# Reviewing a helical minibinder against a C_GCAxxG_C_C family protein

The starting design is an 88-residue helical minibinder that lays its second helix across a C_GCAxxG_C_C family protein from Verrucomicrobiota, possibly one domain of a longer chain. All structures and binding effects described here come from computation, not experiment.

Target: MNKVEMAVASFRKPYSCAQTVYAAFAPIDAQKLDLMQQNSGGRAPEGACGALYAAMCLVPQNAEQIKKEFAERAGDFRCTEIKRNHKTPCEDCVRIASELVNKYSK

Starting design: GNSSVSKRELLRKALRVLRRLQRVAAKNEEYENAALMFKMLVQYAAYKKRLDERALEREIRRIARAVERGASPEEIMRLVERMREVLQ

This is the structural model for those sequences.
């Protein structure tokens, strides 16, 4: 399905990382987009990547597996660690998180 | 009134257009990307505190007419991209 590529295309045009993952997969909800913005930029619990945070919100029943697989692919689940030690671009984090939503949305 | 468009009325119109485009996309997957991008932009408009309501209404109206006349997925996508520029 094209939701992964749409999330990536919408990142910074105009969405934050958490917003773009959420908006690509969820029904319209302005309050949830505000929540996603609040949890972008390393502000999610435990310092998690905003894109990962959105994916975990979208598929709560598989949140821990999503977090594990995200960390394996991005290098870490924490925004600062991804940037400091693994150099995974934010666009790739959006793609990874979106692919995990797609994989586990059943 | 009839000359000014409130955000609420604008979003109501946008949602009607979105539902029609989603029905088109349900029958023809070539429209899926345009429908999804439009949905995401309507959602962003609902979230955003300040809007250029006149410009946004103009772009939504153009999309509505294109959907009504059965425009190609490529034309609808181009119009949706114009709406994105208004919202940035």
């Amino acid at each position: 399905m094209n939701k992964v590529e749409m999330a990536v295309a919408s990142f910074r045009k105009p969405y934050s990382c958490a917003q773009t993952v959420y908006a690509a997969f969820a029904p319209i909800d302005a309050q949830k987009l505000d929540l996603m913005q609040q949890n972008s930029g390393g502000r999610a619990p435990e310092g998690a990547c905003g894109a990962l945070y959105a994916a975990m919100c979208l598929v709560p029943q598989n949140a821990e597996q999503i977090k594990k697989e995200f960390a394996e692919r991005a290098g870490d689940f924490r925004c600062t660690e991804i940037k400091r030690n693994h150099k995974t671009p934010c666009e790739d984090c959006v793609r990874i998180a979106s692919e995990l939503v797609n994989k586990y949305s059943k | 009134g009839n000359s000014s468009v409130s955000k609420r009325e604008l979003l109501r119109k946008a949602l009607r257009v979105l539902r029609r485009l989603q029905r088109v996309a349900a029958k023809n997957e070539e429209y899926e990307n345009a429908a999804l991008m439009f949905k995401m932009l309507v959602q962003y408009a609902a979230y955003k505190k300040r809007l250029d309501e006149r410009a946004l209404e103009r772009e939504i109206r153009r999309i509505a007419r294109a959907v009504e006349r059965g425009a190609s997925p490529e034309e609808i996508m181009r119009l949706v991209e114009r709406m994105r520029e208004v919202l940035q």

At one end of helix 2, the binder's Asn33, Leu36 and Met37 gather around target Met6, and Asn33 hydrogen-bonds to target Asn2. In the middle, binder Met40 reaches target Met6, Tyr15, Ala23 and Ala24, while Lys39, Val42 and Gln43 surround Ile28 in a target loop. Farther along, binder Tyr44 lies against target Pro14 and Tyr15, and Tyr47 meets target Gln19, Leu33 and Asp34. From helix 4, Arg84 approaches the target's similarly charged Lys13.

Each step edits binder residues in the working design, the best so far, and is judged against it.

## Step 1: Leu36 to Phe, Gln43 to Glu, Arg84 to Gln

These edits are predicted to be severely damaging, leaving no reliable pose. Leu36 fits among target Lys3, Met6 and Ala24, where a ring may be too bulky. Gln43 hydrogen-bonds to the backbone of target Asp29, and glutamate would put a negative charge near that acidic residue. Removing the like charge beside target Lys13 does not save the combination.

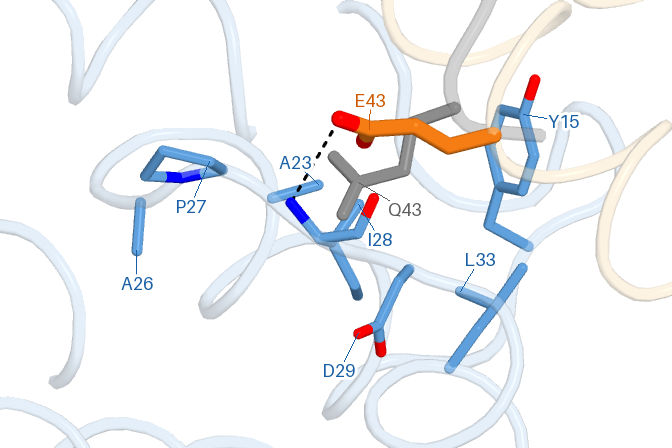
Gln43 to Glu near target Ile28, Asp29 and Leu33, with the old side chain gray, the new one orange and target residues blue. In every panel, a dashed line is a polar contact in that particular model; only those that persist from model to model count as bonds in the text.

## Step 2: Leu18 to Thr, Leu36 to Pro, Met37 to Trp

The predicted effect is again very damaging. Leu18, on helix 1, only grazes target Ile28, but Leu36 and Met37 both cover target Met6. Proline could disrupt helix 2, and tryptophan could crowd the same patch. With no credible complex to inspect, these remain inferences.

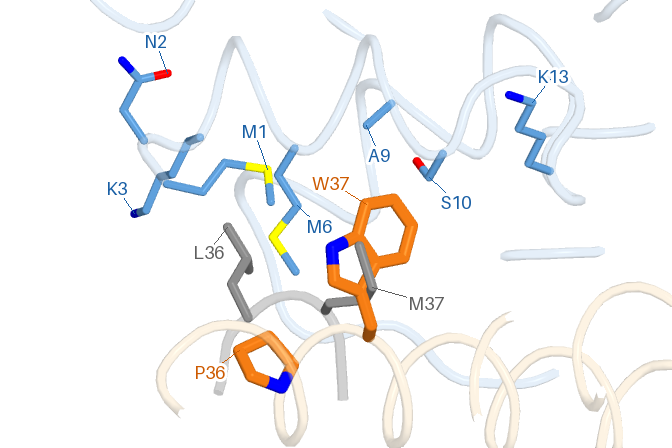
Leu36 to Pro and Met37 to Trp beside target Lys3 and Met6.

## Step 3: Leu36 to Trp, Tyr44 to Glu, Ala46 to Leu

This set is predicted to be highly damaging, and the binder's placement becomes uncertain. Tryptophan may overfill the space by target Met6, while glutamate replaces the ring on target Pro14 and Tyr15 with a charge. Leucine also adds bulk where Ala46 just brushes target Ala30.

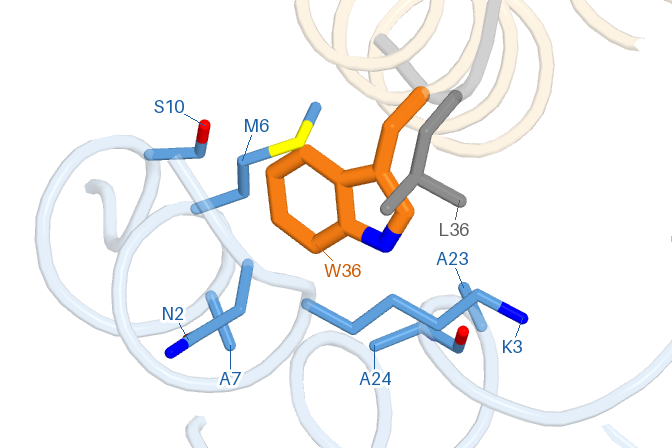
Leu36 to Trp among target Lys3, Met6 and Ala24.

## Step 4: Val42 to His, Tyr44 to Glu, Arg84 to Lys

A severely damaging result is predicted, without a dependable pose. Histidine is larger and more polar than the valine touching target Ile28, and lysine keeps the positive charge near target Lys13. Glu44 recurs from step 3, casting suspicion on the loss of the tyrosine ring without isolating it.

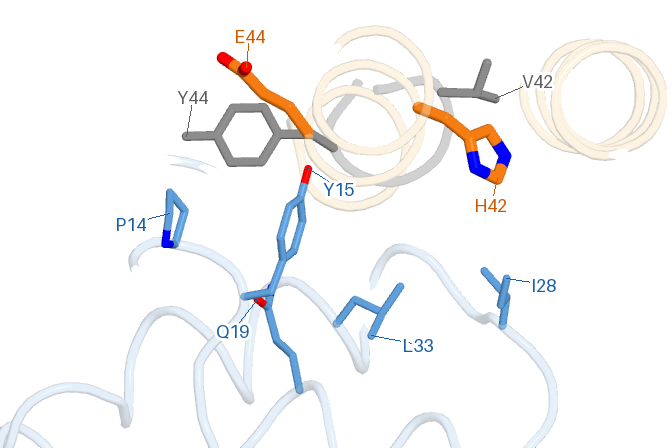
Tyr44 to Glu and Val42 to His with target Pro14, Tyr15 and Ile28.

## Step 5: Glu32 to Tyr, Gln43 to Trp, Tyr44 to Asn

Together these are predicted to be very damaging, and no convincing pose emerges. Glu32 has little contact with target Asn2, so the other edits are likelier causes. Tryptophan may not fit between target Ile28 and Leu33, and asparagine offers target Pro14 little nonpolar surface.

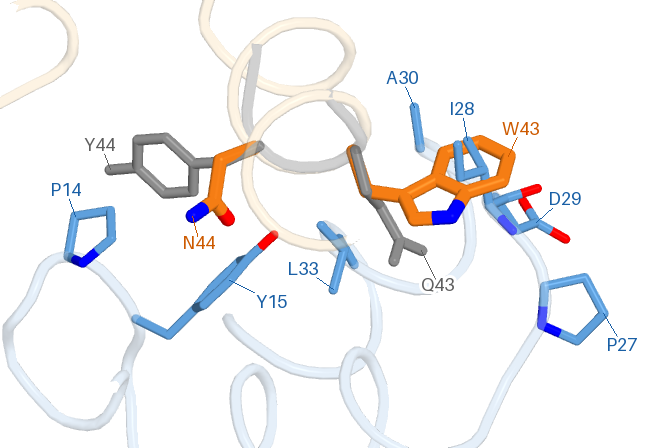
Gln43 to Trp and Tyr44 to Asn, overlaid on the earlier pose near target Pro14, Tyr15 and Ile28.

## Step 6: Leu15 to Phe, Val42 to Thr, Gln43 to Ala

The combination is predicted to be advantageous and becomes the working design. On helix 1, Phe15 rests against target Ile28, which leucine only skimmed. Thr42, shaped much like valine, keeps its contact with that residue. Ala43 also touches it, but gives up glutamine's contacts with target Ala23 and Leu33 and the bond to the Asp29 backbone.

Elsewhere, Met40 gains packing on target Thr20 and Tyr47 on target Gln19, while Asn33 loses its bond to target Asn2 and Leu36 leaves target Ala24. A slight reseating may explain the gain, but no single edit can be credited.

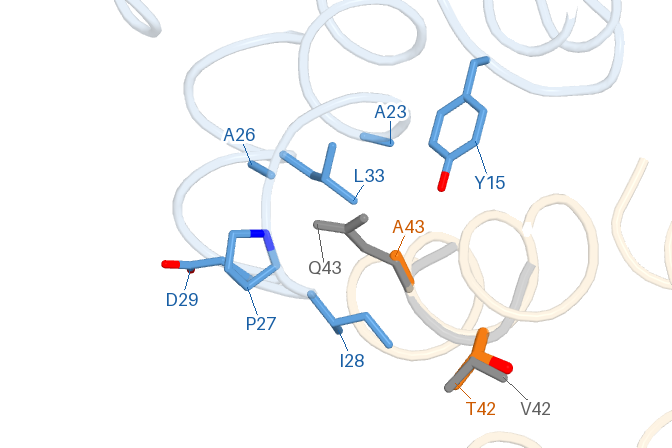
Gln43 to Ala and Val42 to Thr beside target Ala23, Ile28 and Leu33.

## Step 7: Phe15 to Leu, Asn33 to Val, Ala43 to Asn

This variant is predicted to be severely damaging, with no settled pose. Phe15 and Ala43 both contact target Ile28, so that patch changes from either side. Valine, branched close to the backbone and poorly suited to helices, may also disturb the spot where Asn33 meets target Met6.

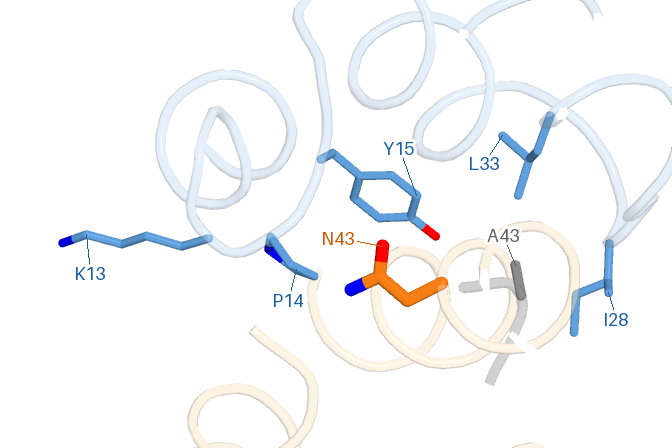
Ala43 to Asn, overlaid on the earlier pose near target Ile28 and Leu33.

## Step 8: Met37 to Leu, Met40 to Phe, Ala43 to Ser

Although they look conservative, these edits are predicted to be highly damaging. Flexible Met40 threads among target Met6, Tyr15, Thr20, Ala23 and Ala24, a path a rigid ring may be unable to follow. Leu37 changes the shape offered to target Met6, and Ser43 adds a hydroxyl by target Ile28. No reliable complex remains to separate these effects.

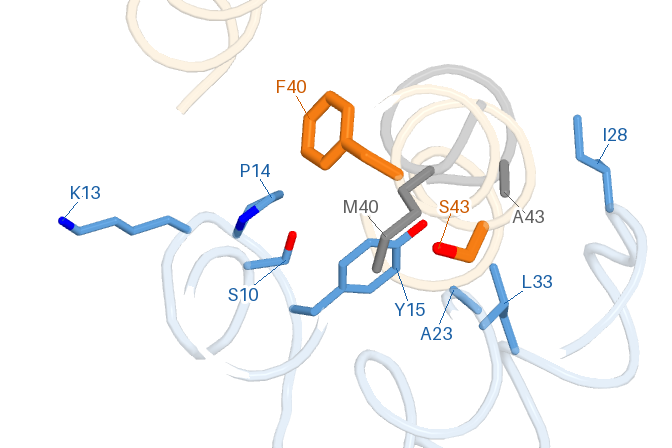
Met40 to Phe and Ala43 to Ser, overlaid on the earlier pose by target Tyr15, Ala23 and Ile28.

## Step 9: Asn33 to Met, Met40 to Pro, Tyr47 to Trp

The prediction is very damaging, and the pose is unresolved. Proline is the obvious suspect, since it removes the central methionine and could kink helix 2. The other edits enlarge the side chains facing target Met6 at one end and target Leu33 and Asp34 at the other.

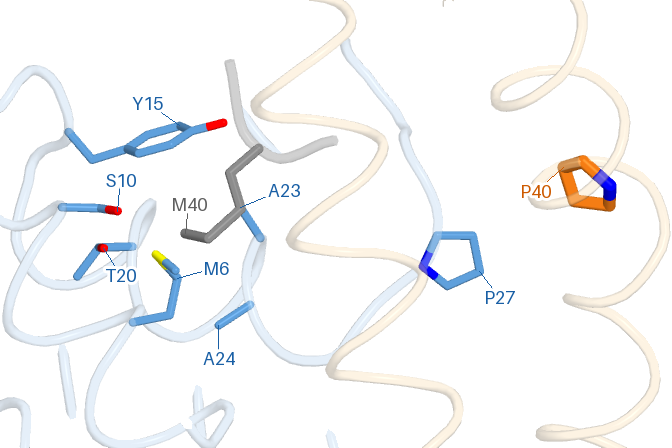
Met40 to Pro, overlaid on the earlier pose among target Met6, Tyr15 and Ala23.

## Step 10: Lys39 to Arg, Glu59 to Leu, Glu68 to Asp

These edits are predicted to be advantageous, and all are carried forward. Lys39 hydrogen-bonds to the backbone of target Ala23 and Ala26. Arg39 keeps those bonds and the packing on target Ile28, and adds the Ala24 backbone. Its broad guanidinium group suits the carbonyls exposed where a helix ends.

Arg84 also gains a bond to the backbone of target Lys13, while Met40 loses touch with target Thr20. Positions 59 and 68, on helix 3, make no lasting target contact, so Arg39 is the likeliest contributor, though it is not tested alone.

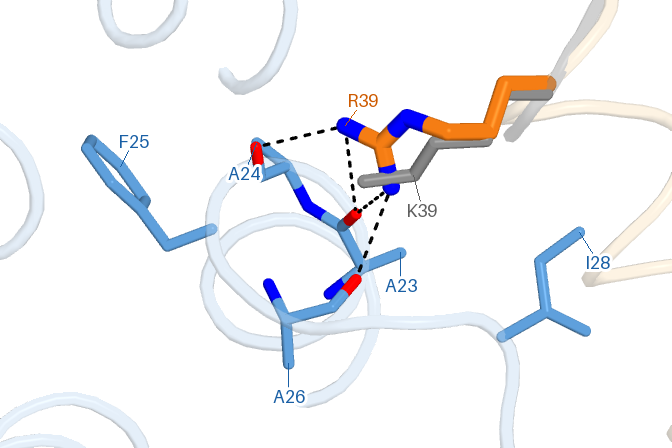
Lys39 to Arg beside target Ala23, Ala24, Ala26 and Ile28.

## Step 11: Asn33 to Gln, Ala46 to Asp, Tyr47 to Met

This set is predicted to be severely damaging and yields no trustworthy pose. Asn33 now bonds to the backbone of target Met1, a geometry that glutamine's extra length may spoil. Asp46 brings charge toward the nonpolar target Ile28 and Ala30, and Met47 removes the ring spanning target Gln19, Ala30, Leu33 and Asp34.

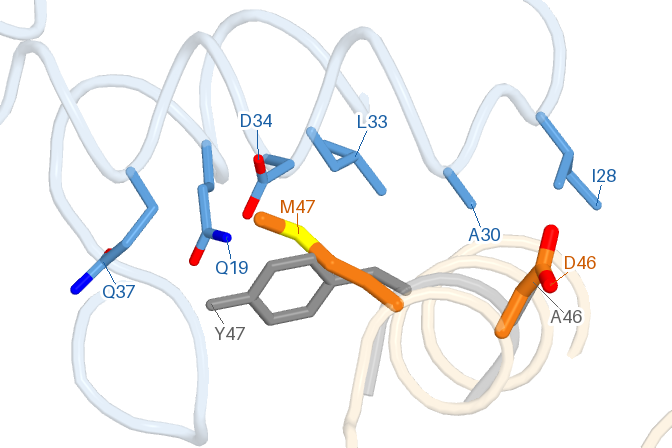
Tyr47 to Met and Ala46 to Asp, overlaid on the earlier pose near target Ala30, Leu33 and Asp34.

## Step 12: Phe15 to Leu, Glu30 to Lys, Ala43 to Asn

The predicted result is advantageous, making this the working design. Asn43 keeps alanine's contact with target Ile28 and recovers both the Leu33 packing and the Asp29 backbone bond of the original glutamine. Leu15 only grazes target Ile28, and Lys30 makes no steady contact. Asn33 trades its bond to target Met1 for packing on target Met6, which binder Met77 also reaches, and Arg84 gains a bond to target Ser10.

Leu15 and Asn43 also appear in step 7, so that pair is not inherently harmful. Val33 may be the problem there, although Lys30 and the step 10 edits also distinguish the designs.

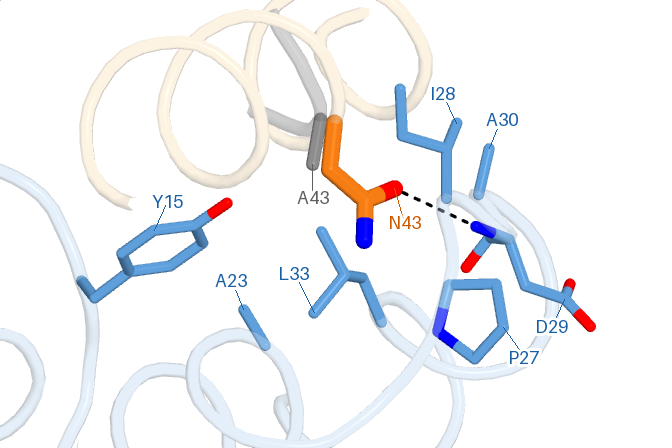
Ala43 to Asn with target Ile28, Asp29 and Leu33.

## Step 13: Asn33 to Leu, Leu36 to Ile, Met40 to Ile

A highly damaging effect is predicted, with no clear pose. All of these positions touch target Met6. The replacements are nonpolar, but isoleucine branches near the backbone and lacks methionine's reach, which suggests that shape matters here as well as hydrophobicity.

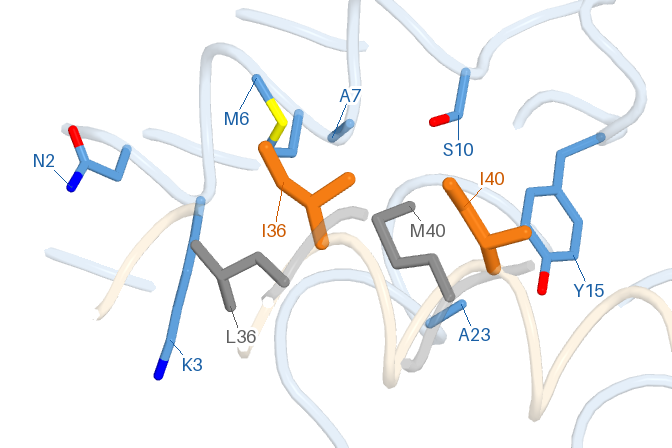
Met40 to Ile and Leu36 to Ile, overlaid on the earlier pose around target Met6 and Ala23.

## Step 14: Asn33 to Lys, Met40 to Leu, Tyr44 to Met

These too are predicted to be very damaging, leaving the placement in doubt. Met40 and Tyr44 both pack against target Tyr15 and hydrogen-bond to it through their backbones. Changing their side chains may shift the helix out of that arrangement. Lys33 also puts a charge beside target Met6.

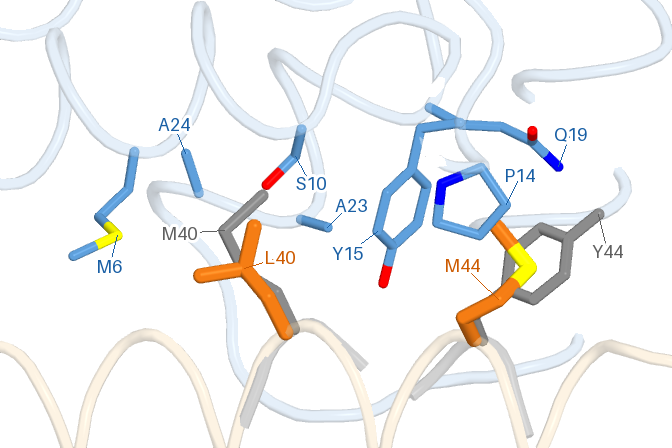
Met40 to Leu and Tyr44 to Met near target Met6, Pro14 and Tyr15.

## Step 15: Thr42 to Ser, Tyr44 to Leu, Arg84 to Glu

The edits are predicted to be severely damaging, and no firm pose survives. Serine lacks a methyl group to offer target Ile28, and leucine lacks a flat face for target Pro14. Glu84 might attract target Lys13, but it forfeits arginine's ability to donate hydrogen bonds to that residue's backbone and to target Ser10.

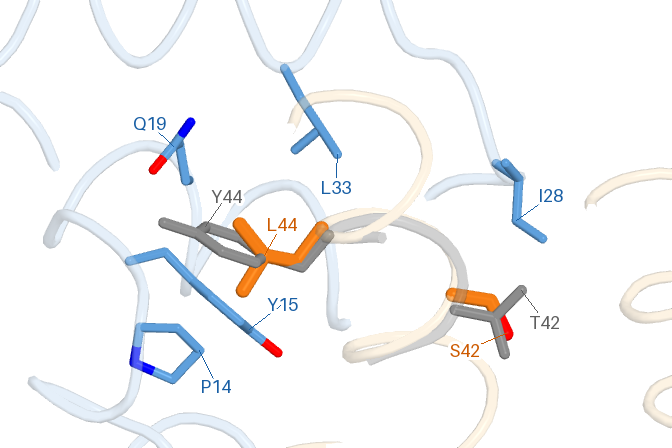
Tyr44 to Leu and Thr42 to Ser beside target Pro14, Tyr15 and Ile28.

## Step 16: Leu36 to Gln, Asn43 to Asp, Tyr47 to Phe

This combination is predicted to be highly damaging, with no credible pose. Gln36 makes the contact with target Met6 polar. Asp43 loses the amide donor and places a negative charge near target Asp29. Phe47 keeps a ring for target Leu33 but drops the hydroxyl, whose importance remains unclear.

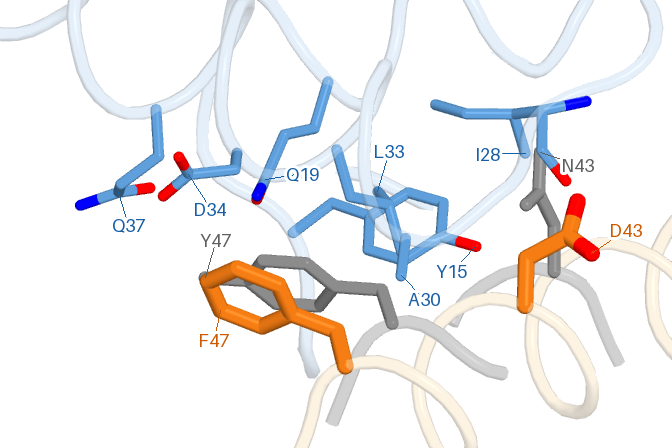
Tyr47 to Phe and Asn43 to Asp with target Asp29, Leu33 and Asp34.

## What this target wants from a binder

The best design comes from step 12. It is predicted to be far better than the start, with a confidently modelled interface, and carries Lys30, Arg39, Thr42, Asn43, Leu59 and Asp68.

Final design: GNSSVSKRELLRKALRVLRRLQRVAAKNEKYENAALMFRMLTNYAAYKKRLDERALERLIRRIARAVDRGASPEEIMRLVERMREVLQ

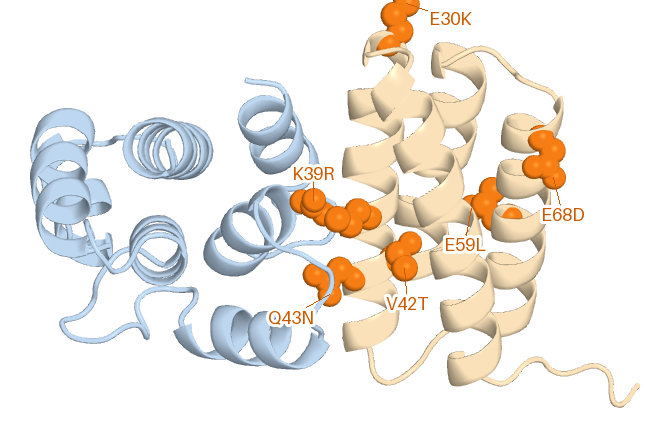
The whole final complex, with the target pale blue, the binder pale orange and side chains that differ from the start as orange spheres.

The predictions favor a helix centered on flexible, unbranched Met40, with Leu36, Met37, compact Asn33 and helix 4's Met77 around target Met6. They favor keeping aromatic Tyr44 on target Pro14 and Tyr15, and Tyr47 on target Ala30, Leu33 and Asp34.

The target's Ile28 loop appears the most open to adjustment. The favored arrangement has Arg39 bonding to the target backbone, small branched Thr42 against Ile28, and a neutral amide at binder position 43 reaching the Asp29 backbone, although alanine is also tolerated there. At the edges, binder Glu32 bonds to target Asn2, and Arg84 bonds to target Ser10 and the Lys13 backbone despite the nearby positive charge.

The predictions argue against proline in helix 2, large rings at binder positions 36 and 40, and acids at 43, 44 or 46. Every variant that replaces Asn33, Leu36, Met37, Met40, Tyr44, Tyr47 or Arg84 fares far worse, even with similar side chains. Because those edits always come in groups, the computed results support preserving this set without showing that each member is essential.